Q: The target is acyl carrier protein from Lachnospiraceae: MKDVKGTIIKIIAEYLDKEEAEISPTATFSEIGLDSLDIMELVMQMQEELDCKIELSQEITTIDKLVELIEKQ

The starting antibody Fv, numbered sequentially along each chain, is: VH: QVQLVQSGAEVKKPGASVKVSCKASGYTFTDYLIHWVRQAPGQGLEWVGWISPNLNLQFYAQKFRGRVTMTRDTSISTAYMELSRLRSDDTAVYYCARSVDPDDLLAAGYWGRGTLVTVSS VL: QAVLTQPPSVSGAPGQRVTISCTGSSSNNRRRDDVHWYQQLPGTAPKLLIYGNSNRPSGVPDRFSGSKSGTSASLAITGLQAEDEADYYCQSAGDSGDHAVFGGGTQLTVL

Folding the sequences together gives this model.
Amino acid sequence: MKDVKGTIIKIIAEYLDKEEAEISPTATFSEIGLDSLDIMELVMQMQEELDCKIELSQEITTIDKLVELIEKQ
Amino acid sequence: QVQLVQSGAEVKKPGASVKVSCKASGYTFTDYLIHWVRQAPGQGLEWVGWISPNLNLQFYAQKFRGRVTMTRDTSISTAYMELSRLRSDDTAVYYCARSVDPDDLLAAGYWGRGTLVTVSS
Amino acid sequence: QAVLTQPPSVSGAPGQRVTISCTGSSSNNRRRDDVHWYQQLPGTAPKLLIYGNSNRPSGVPDRFSGSKSGTSASLAITGLQAEDEADYYCQSAGDSGDHAVFGGGTQLTVL
């Protein structure tokens, strides 16, 4: 299986023009500077890169929770 | 031939709820946002919120938070907007609209004909 | 708290050029500051005229054009025709960038 967490952090860091080390996987998406439309764009890119389907819910507010969701599939 | 077919007009009393449907055809339902926009008689357009059918992700205008719920059923390509605790100033035509393309999320390129909701005391 | 300000009305004679302005306050999210324009004929749903400041959807005549400079956007209509008599709305993102805001609308009268 691909490195899901590493891939997500890379995609988000590139989107925000930041280093991967600056991206906290335990902070909320809002806390790292992502609005709801940013999340839409990023998740579509993640689905393509990871070749998977992602359906979000209110519980999925951090990178760690998103990784957990994807890895259960 | 993108089409958005909305449910029929509703008359409600203050305090009730209304649920408006928007059935999409002619495109892949999950690829685009659905916006909900309302227009009170003689007034301008007012954005209510959007839903991503793919992600099941919603965002509501601050004025409507706590009273509006947007849902969808992807098996029948249908979006819904439910507005609760209705009052007379909720009387309006409610439109659903699809984003113009996948790359421009806020521009509404295709519109339903609207659903008149009348709230009478 | 973004506000898009449009003149309440404009008028022009057939064949003339009119412009409709749309001015906004500064936004916190400059990535989503594009302006979109809609025409609403009486008794009908709105129709997209211009998106992404200047892009014209298929089926919209080229006498409709849009532009943007800073926080000010403009819809131009050349060769004004009687059927252009309608309400026109601008739209952009709100302060946080993740929601839509409409201007108050401009009533165009063709004299």
């Amino acid at each position: 299986m691909k490195d899901v967490k590493g891939t997500i952090i890379k995609i988000i860091a590139e989107y925000l023009d930041k280093e991967e080390a600056e991206i906290s996987p335990t902070a909320t998406f809002s806390e790292i500077g992502l609005d709801s439309l940013d999340i839409m764009e990023l998740v579509m890119q993640m689905q393509e890169e990871l070749d998977c389907k992602i359906e979000l819910s209110q519980e999925i507010t951090t990178i760690d929770k998103l990784v957990e969701l994807i890895e259960k599939q | 031939q993108v089409q958005l077919v909305q449910s029929g007009a509703e008359v409600k009393k203050p305090g009730a709820s209304v649920k408006v449907s928007c059935k999409a055809s002619g495109y892949t339902f999950t690829d685009y946002l659905i916006h909900w926009v309302r227009q009170a008689p003689g007034q301008g357009l007012e954005w209510v919120g959007w839903i991503s059918p793919n992600l099941n992700l919603q965002f509501y205008a601050q004025k409507f938070r706590g009273r509006v719920t947007m849902t969808r059923d992807t098996s029948i390509s249908t979006a819904y907007m439910e507005l609760s605790r209705l009052r007379s100033d909720d009387t309006a035509v409610y439109y659903c609209a699809r984003s113009v393309d996948p790359d421009d999320l806020l521009a509404a390129g295709y519109w339903g004909r609207g659903t008149l909701v009348t709230v009478s005391s | 708290q973004a506000v898009l300000t449009q003149p309440p009305s404009v008028s022009g004679a057939p064949g003339q050029r009119v412009t409709i302005s749309c001015t906004g306050s500064s936004s916190n999210n400059r990535r989503r500051d594009d302006v979109h324009w809609y025409q609403q004929l009486p008794g009908t749903a709105p129709k997209l005229l211009i998106y992404g400041n200047s892009n014209r959807p298929s089926g919209v005549p080229d006498r409709f054009s849009g532009s943007k400079s800073g926080t000010s956007a403009s819809l131009a209509i050349t060769g004004l025709q009687a059927e252009d008599e309608a309400d026109y709305y601008c739209q952009s993102a709100g302060d946080s960038g993740d929601h839509a805001v409409f201007g108050g609308g401009t009533q165009l009268t063709v004299l």

A: All structures and outcomes here are computed predictions, with nothing measured in a lab.

Q: With the start as the reference, what do heavy-chain H:S52Q and light-chain L:D98I do together?

A: Predicted affinity decreases. In the reference, H:Ser52 rests against target Met40, and L:Asp98 against target Asp35 and Leu37. The variant cannot be placed reliably, so its contacts are unknown, and neither mutation can be blamed alone.

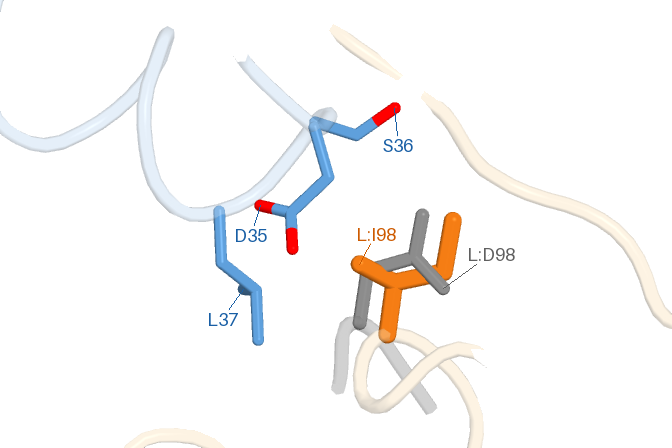
L:D98I near target Asp35, Ser36 and Leu37, with the old side chain gray, the new one orange and target residues blue. The close-ups each come from a single predicted structure, whose polar contacts are dashed; only those that persist from model to model count as bonds in the text.

Q: What about H:L33F, in CDR-H1?

A: The modelled interface deteriorates sharply. H:Leu33 sits against target Met40, and phenylalanine yields no dependable pose. A rigid ring may be too bulky for that space.

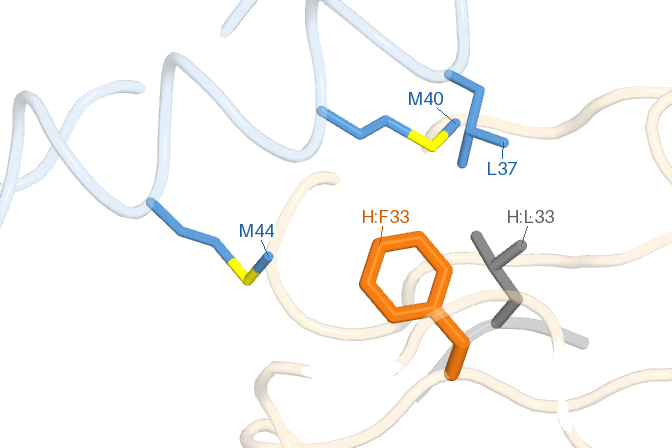
H:L33F with target Leu37, Met40 and Met44.

Q: And H:W50I, in CDR-H2?

A: Predicted affinity is essentially unchanged, and the reference stays. H:Trp50 covers target Ser36 and Leu37, whereas isoleucine only grazes Leu37 and Met40. H:Leu106 loses target Leu37, but a new hydrogen bond from the H:Gln58 backbone to target Ser36 may compensate.

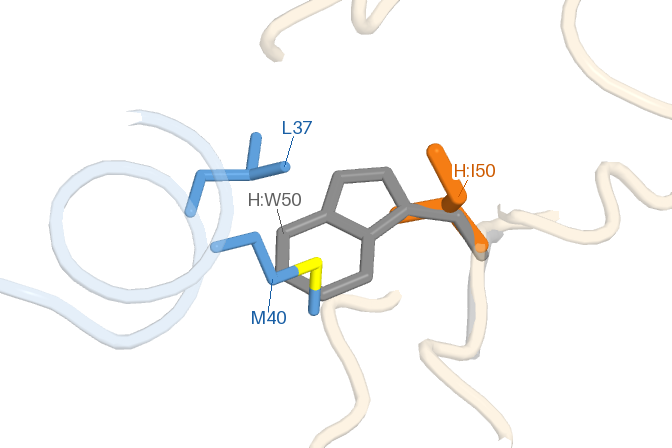
H:W50I with target Leu37 and Met40, the old binder overlaid on the new pose.

Q: How does H:W50Y fare with L:D98T?

A: The modelled interface deteriorates. H:Tyr50 hydrogen-bonds to target Ser36 and meets Leu37 and Met40. However, L:Thr98 in CDR-L3 gives up target Asp35 and Leu37 for a faint touch on Ser36, and H:Leu106 loses Leu37 too. The lost packing may outweigh the new bond.

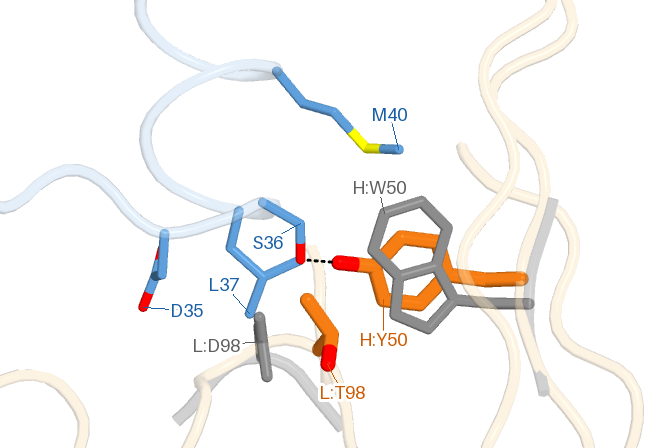
H:W50Y and L:D98T with target Asp35, Ser36, Leu37 and Met40.

Q: What follows from H:N54E and H:N56V, both in CDR-H2?

A: Predicted affinity decreases. H:Asn54 hydrogen-bonds to target Lys53, while glutamate finds no lasting partner despite its complementary charge. H:Asn56 skims target Glu55 and Leu56, and valine skims only Leu56. New hydrogen bonds from L:Arg32 to target Tyr15 and the Leu37 backbone, and from L:His99 to target Ser36, apparently fail to compensate.

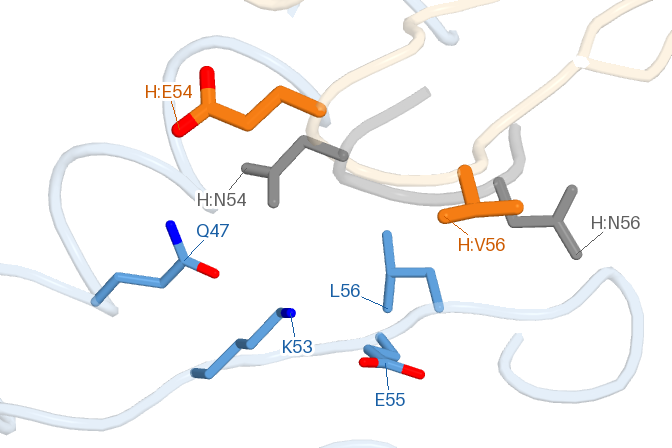
H:N54E and H:N56V with target Gln47, Lys53, Glu55 and Leu56.

Q: And L:S96Y with L:D98N, in CDR-L3?

A: This pair decreases predicted affinity. L:Tyr96, like the serine, hardly reaches target Asp35. L:Asn98 keeps target Asp35 but lets go of Leu37, which may cost more than removing a negative charge near Asp35 gains.

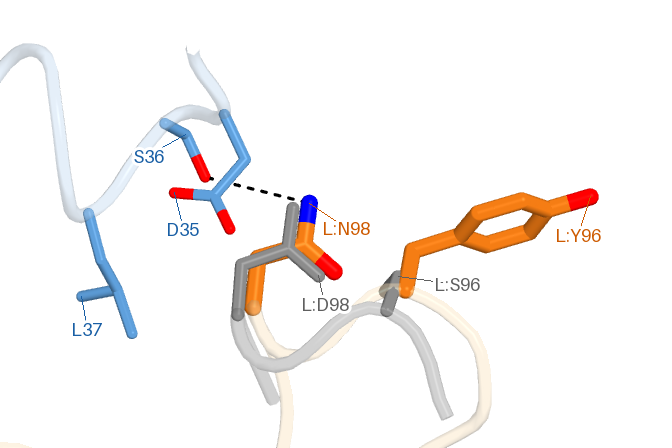
L:S96Y and L:D98N with target Asp35, Ser36 and Leu37.

Q: What does H:L55G do in CDR-H2?

A: The modelled interface deteriorates. H:Leu55 nestles among target Met40, Val43 and Leu56, and its backbone hydrogen-bonds to that of Leu56. Glycine holds none of these contacts, suggesting that the hydrophobic side chain anchors the loop.

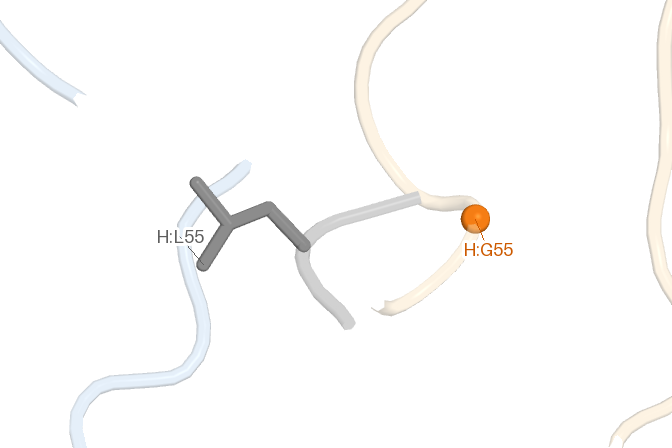
H:L55G, the old binder overlaid on the new pose, with no target residue near enough to draw.

Q: How about H:L55F with L:R32H, in CDR-L1?

A: Predicted affinity decreases. H:Phe55 retains the leucine's hydrophobic partners but loses the backbone bond. L:His32 touches target Leu37 and Asp38 without the arginine's salt bridges to Asp35 and Asp38. Either loss could be responsible, even though L:Arg31 picks up target Tyr15 and the Gly33 backbone.

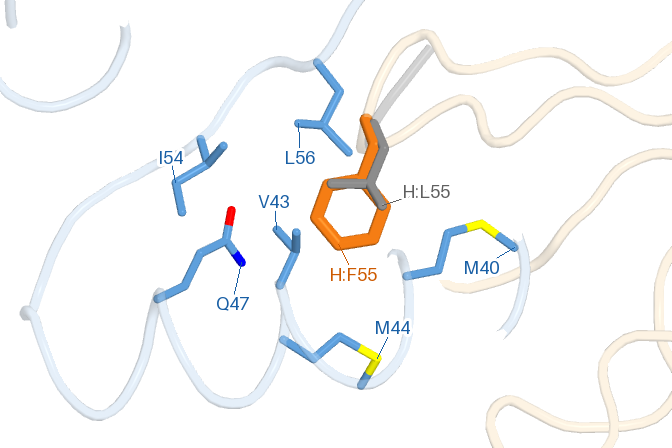
H:L55F with target Met40, Val43, Met44 and Leu56.

Q: What happens with H:L105Y, in CDR-H3, and L:R31K, in CDR-L1?

A: The modelled interface improves, and this variant becomes the reference. H:Leu105 contacts only target Leu37, while tyrosine spans Leu37, Met40 and Glu41 along the helix and hydrogen-bonds to Glu41. L:Lys31 does not maintain the arginine's salt bridge to target Asp38. A ring with a polar tip plausibly suits this partly oily, partly acidic surface, though the two mutations' effects cannot be separated.

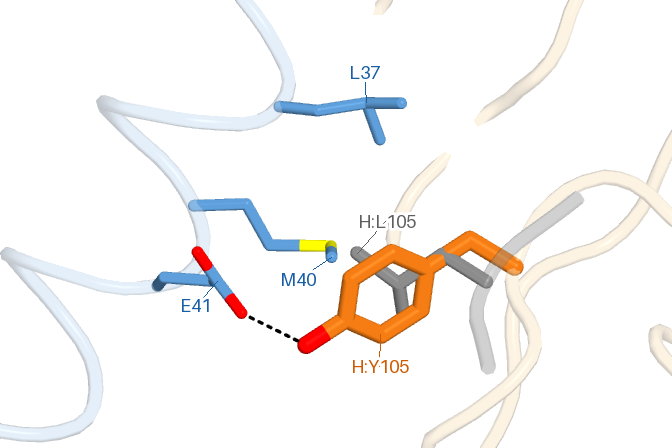
H:L105Y with target Leu37, Met40 and Glu41.

Q: On this reference, what does H:W50Y do alone?

A: Predicted affinity decreases steeply. Tyrosine trades the tryptophan's contacts with target Ser36 and Leu37 for Met40, and the pose moves. H:Leu55 loses target Met44 and its backbone bond to Leu56, while H:Asp103 approaches the like-charged target Glu48. Since isoleucine is tolerated in the starting design, this rearrangement seems a likelier cause than smaller size alone.

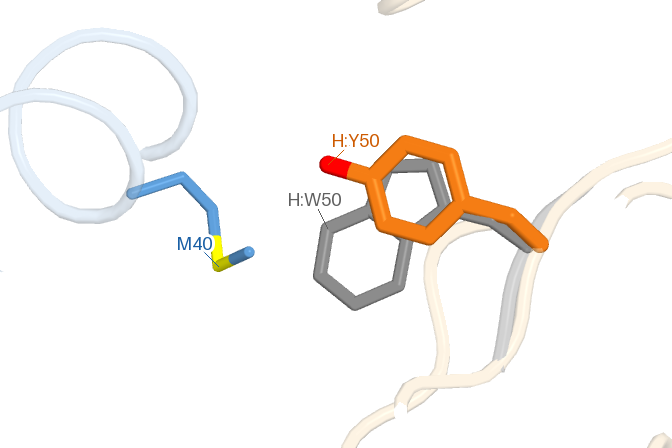
H:W50Y with target Met40, the old binder overlaid on the new pose.

Q: And L:K31Y?

A: The modelled interface deteriorates. Neither side chain holds a stable target contact, so the effect may be indirect. H:Asn54, H:Leu55 and H:Asn56 lose target Gln47, Met44 and Glu55 respectively, although other CDR-H2 residues gain contacts with target Ser36 and Met40.

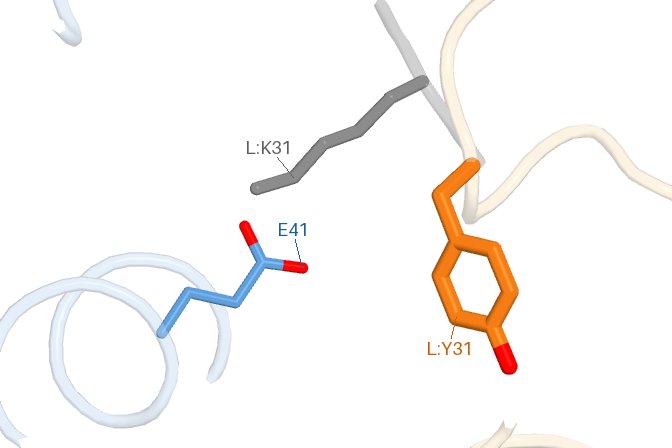
L:K31Y with target Glu41, the old binder overlaid on the new pose.

Q: What of H:L106I, in CDR-H3, with L:R30N, in CDR-L1?

A: Together they decrease predicted affinity. H:Ile106 meets target Leu37 as leucine does, and neither L:Arg30 nor L:Asn30 engages the target consistently. These local contacts do not explain the result, though elsewhere H:Leu55 loses target Met44 and L:Asp98 loses target Leu37.

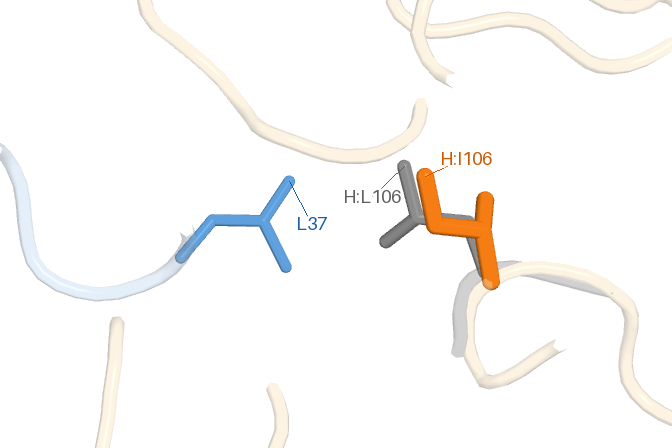
H:L106I with target Leu37, the old binder overlaid on the new pose.

Q: How does H:L57Y, in CDR-H2, turn out?

A: Predicted affinity increases, making this the reference. H:Leu57 lies against target Met40 and Leu56; tyrosine keeps both and adds Ser36 and Ile39. The broader ring probably fills the space between helix and loop more fully. Nearby, H:Asn54 gains target Met44 and H:Asn56 loses target Glu55.

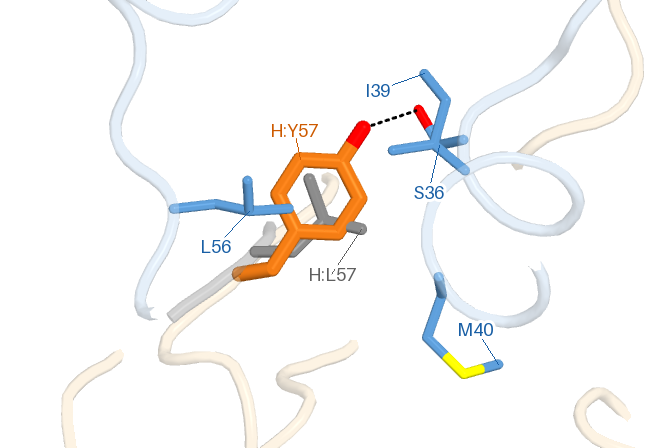
H:L57Y with target Ser36, Ile39, Met40 and Leu56.

Q: And H:S52N with H:N54S, in the same loop?

A: The modelled interface improves, and both mutations join the reference. H:Ser52 by now only brushes target Met40, whereas asparagine settles against it. H:Ser54 preserves the contact with target Met44 and the hydrogen bond to Gln47, and H:Leu55 also reaches Gln47. H:Trp50 loses target Ser36, and L:Lys31 loses a salt bridge to target Asp38 present in the preceding reference. The pair may seat the loop more snugly, but neither earns the credit alone.

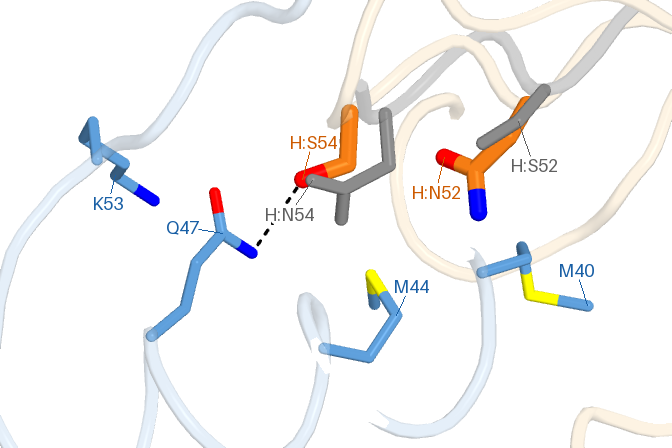
H:S52N and H:N54S with target Met40, Met44, Gln47 and Lys53.

Q: What does H:L55T do?

A: It causes a large decrease in predicted affinity. Threonine touches target Val43 and Leu56 and keeps the backbone bond, but lacks the leucine's reach to Met40, Met44 and Gln47. H:Tyr57 also loses a hydrogen bond to target Ser36. Backbone pairing seems insufficient when the side chain is short and polar.

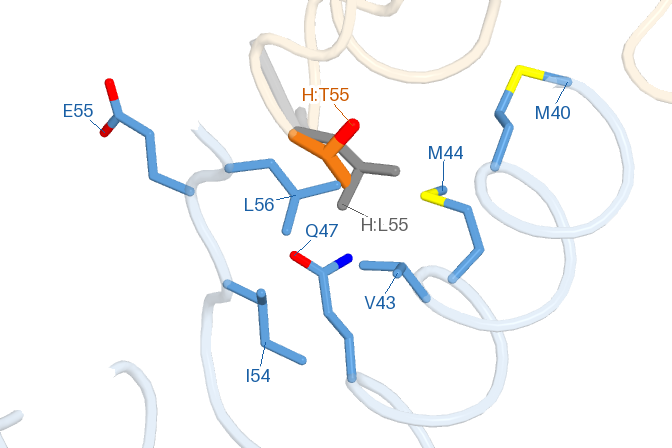
H:L55T with target Met40, Val43, Met44, Gln47 and Leu56.

Q: Which design is best overall?

A: The one carrying H:S52N, H:N54S, H:L57Y, H:L105Y and L:R31K, with predicted affinity far above that of the start: VH: QVQLVQSGAEVKKPGASVKVSCKASGYTFTDYLIHWVRQAPGQGLEWVGWINPSLNYQFYAQKFRGRVTMTRDTSISTAYMELSRLRSDDTAVYYCARSVDPDDYLAAGYWGRGTLVTVSS VL: QAVLTQPPSVSGAPGQRVTISCTGSSSNNRKRDDVHWYQQLPGTAPKLLIYGNSNRPSGVPDRFSGSKSGTSASLAITGLQAEDEADYYCQSAGDSGDHAVFGGGTQLTVL

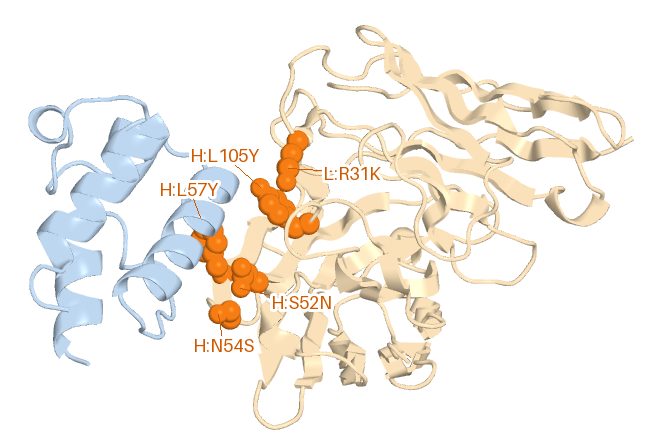
The whole final complex, with the target pale blue, the binder pale orange and side chains that differ from the start as orange spheres.

Q: What does this target want from a binder?

A: The predictions favor broad hydrophobic cover of the target helix around Leu37, Met40, Val43 and Met44, with polar partners at its edges. H:Tyr57 and H:Tyr105 supply both, laying rings on the helix and hydrogen-bonding to target Ser36 and Glu41 respectively, though only H:L57Y is assessed alone. H:Leu55 combines a fitting aliphatic side chain with backbone pairing to target Leu56, and the compact polar pair H:Asn52 and H:Ser54 is favored beside it. H:Trp50 and H:Leu106 cover target Leu37. Positive charges meet the acidic rim, L:Arg32 at target Asp35 and Asp38, and framework H:Arg72 at target Glu55.

The predictions disfavor shortening H:Leu55, replacing H:Leu33 with phenylalanine, and putting tyrosine in place of H:Trp50 or L:Lys31. Variants replacing L:Arg32 or L:Asp98 also fare worse, although always with a second mutation. An added hydrogen bond is no assurance of a better modelled interface when existing contacts are lost along with it.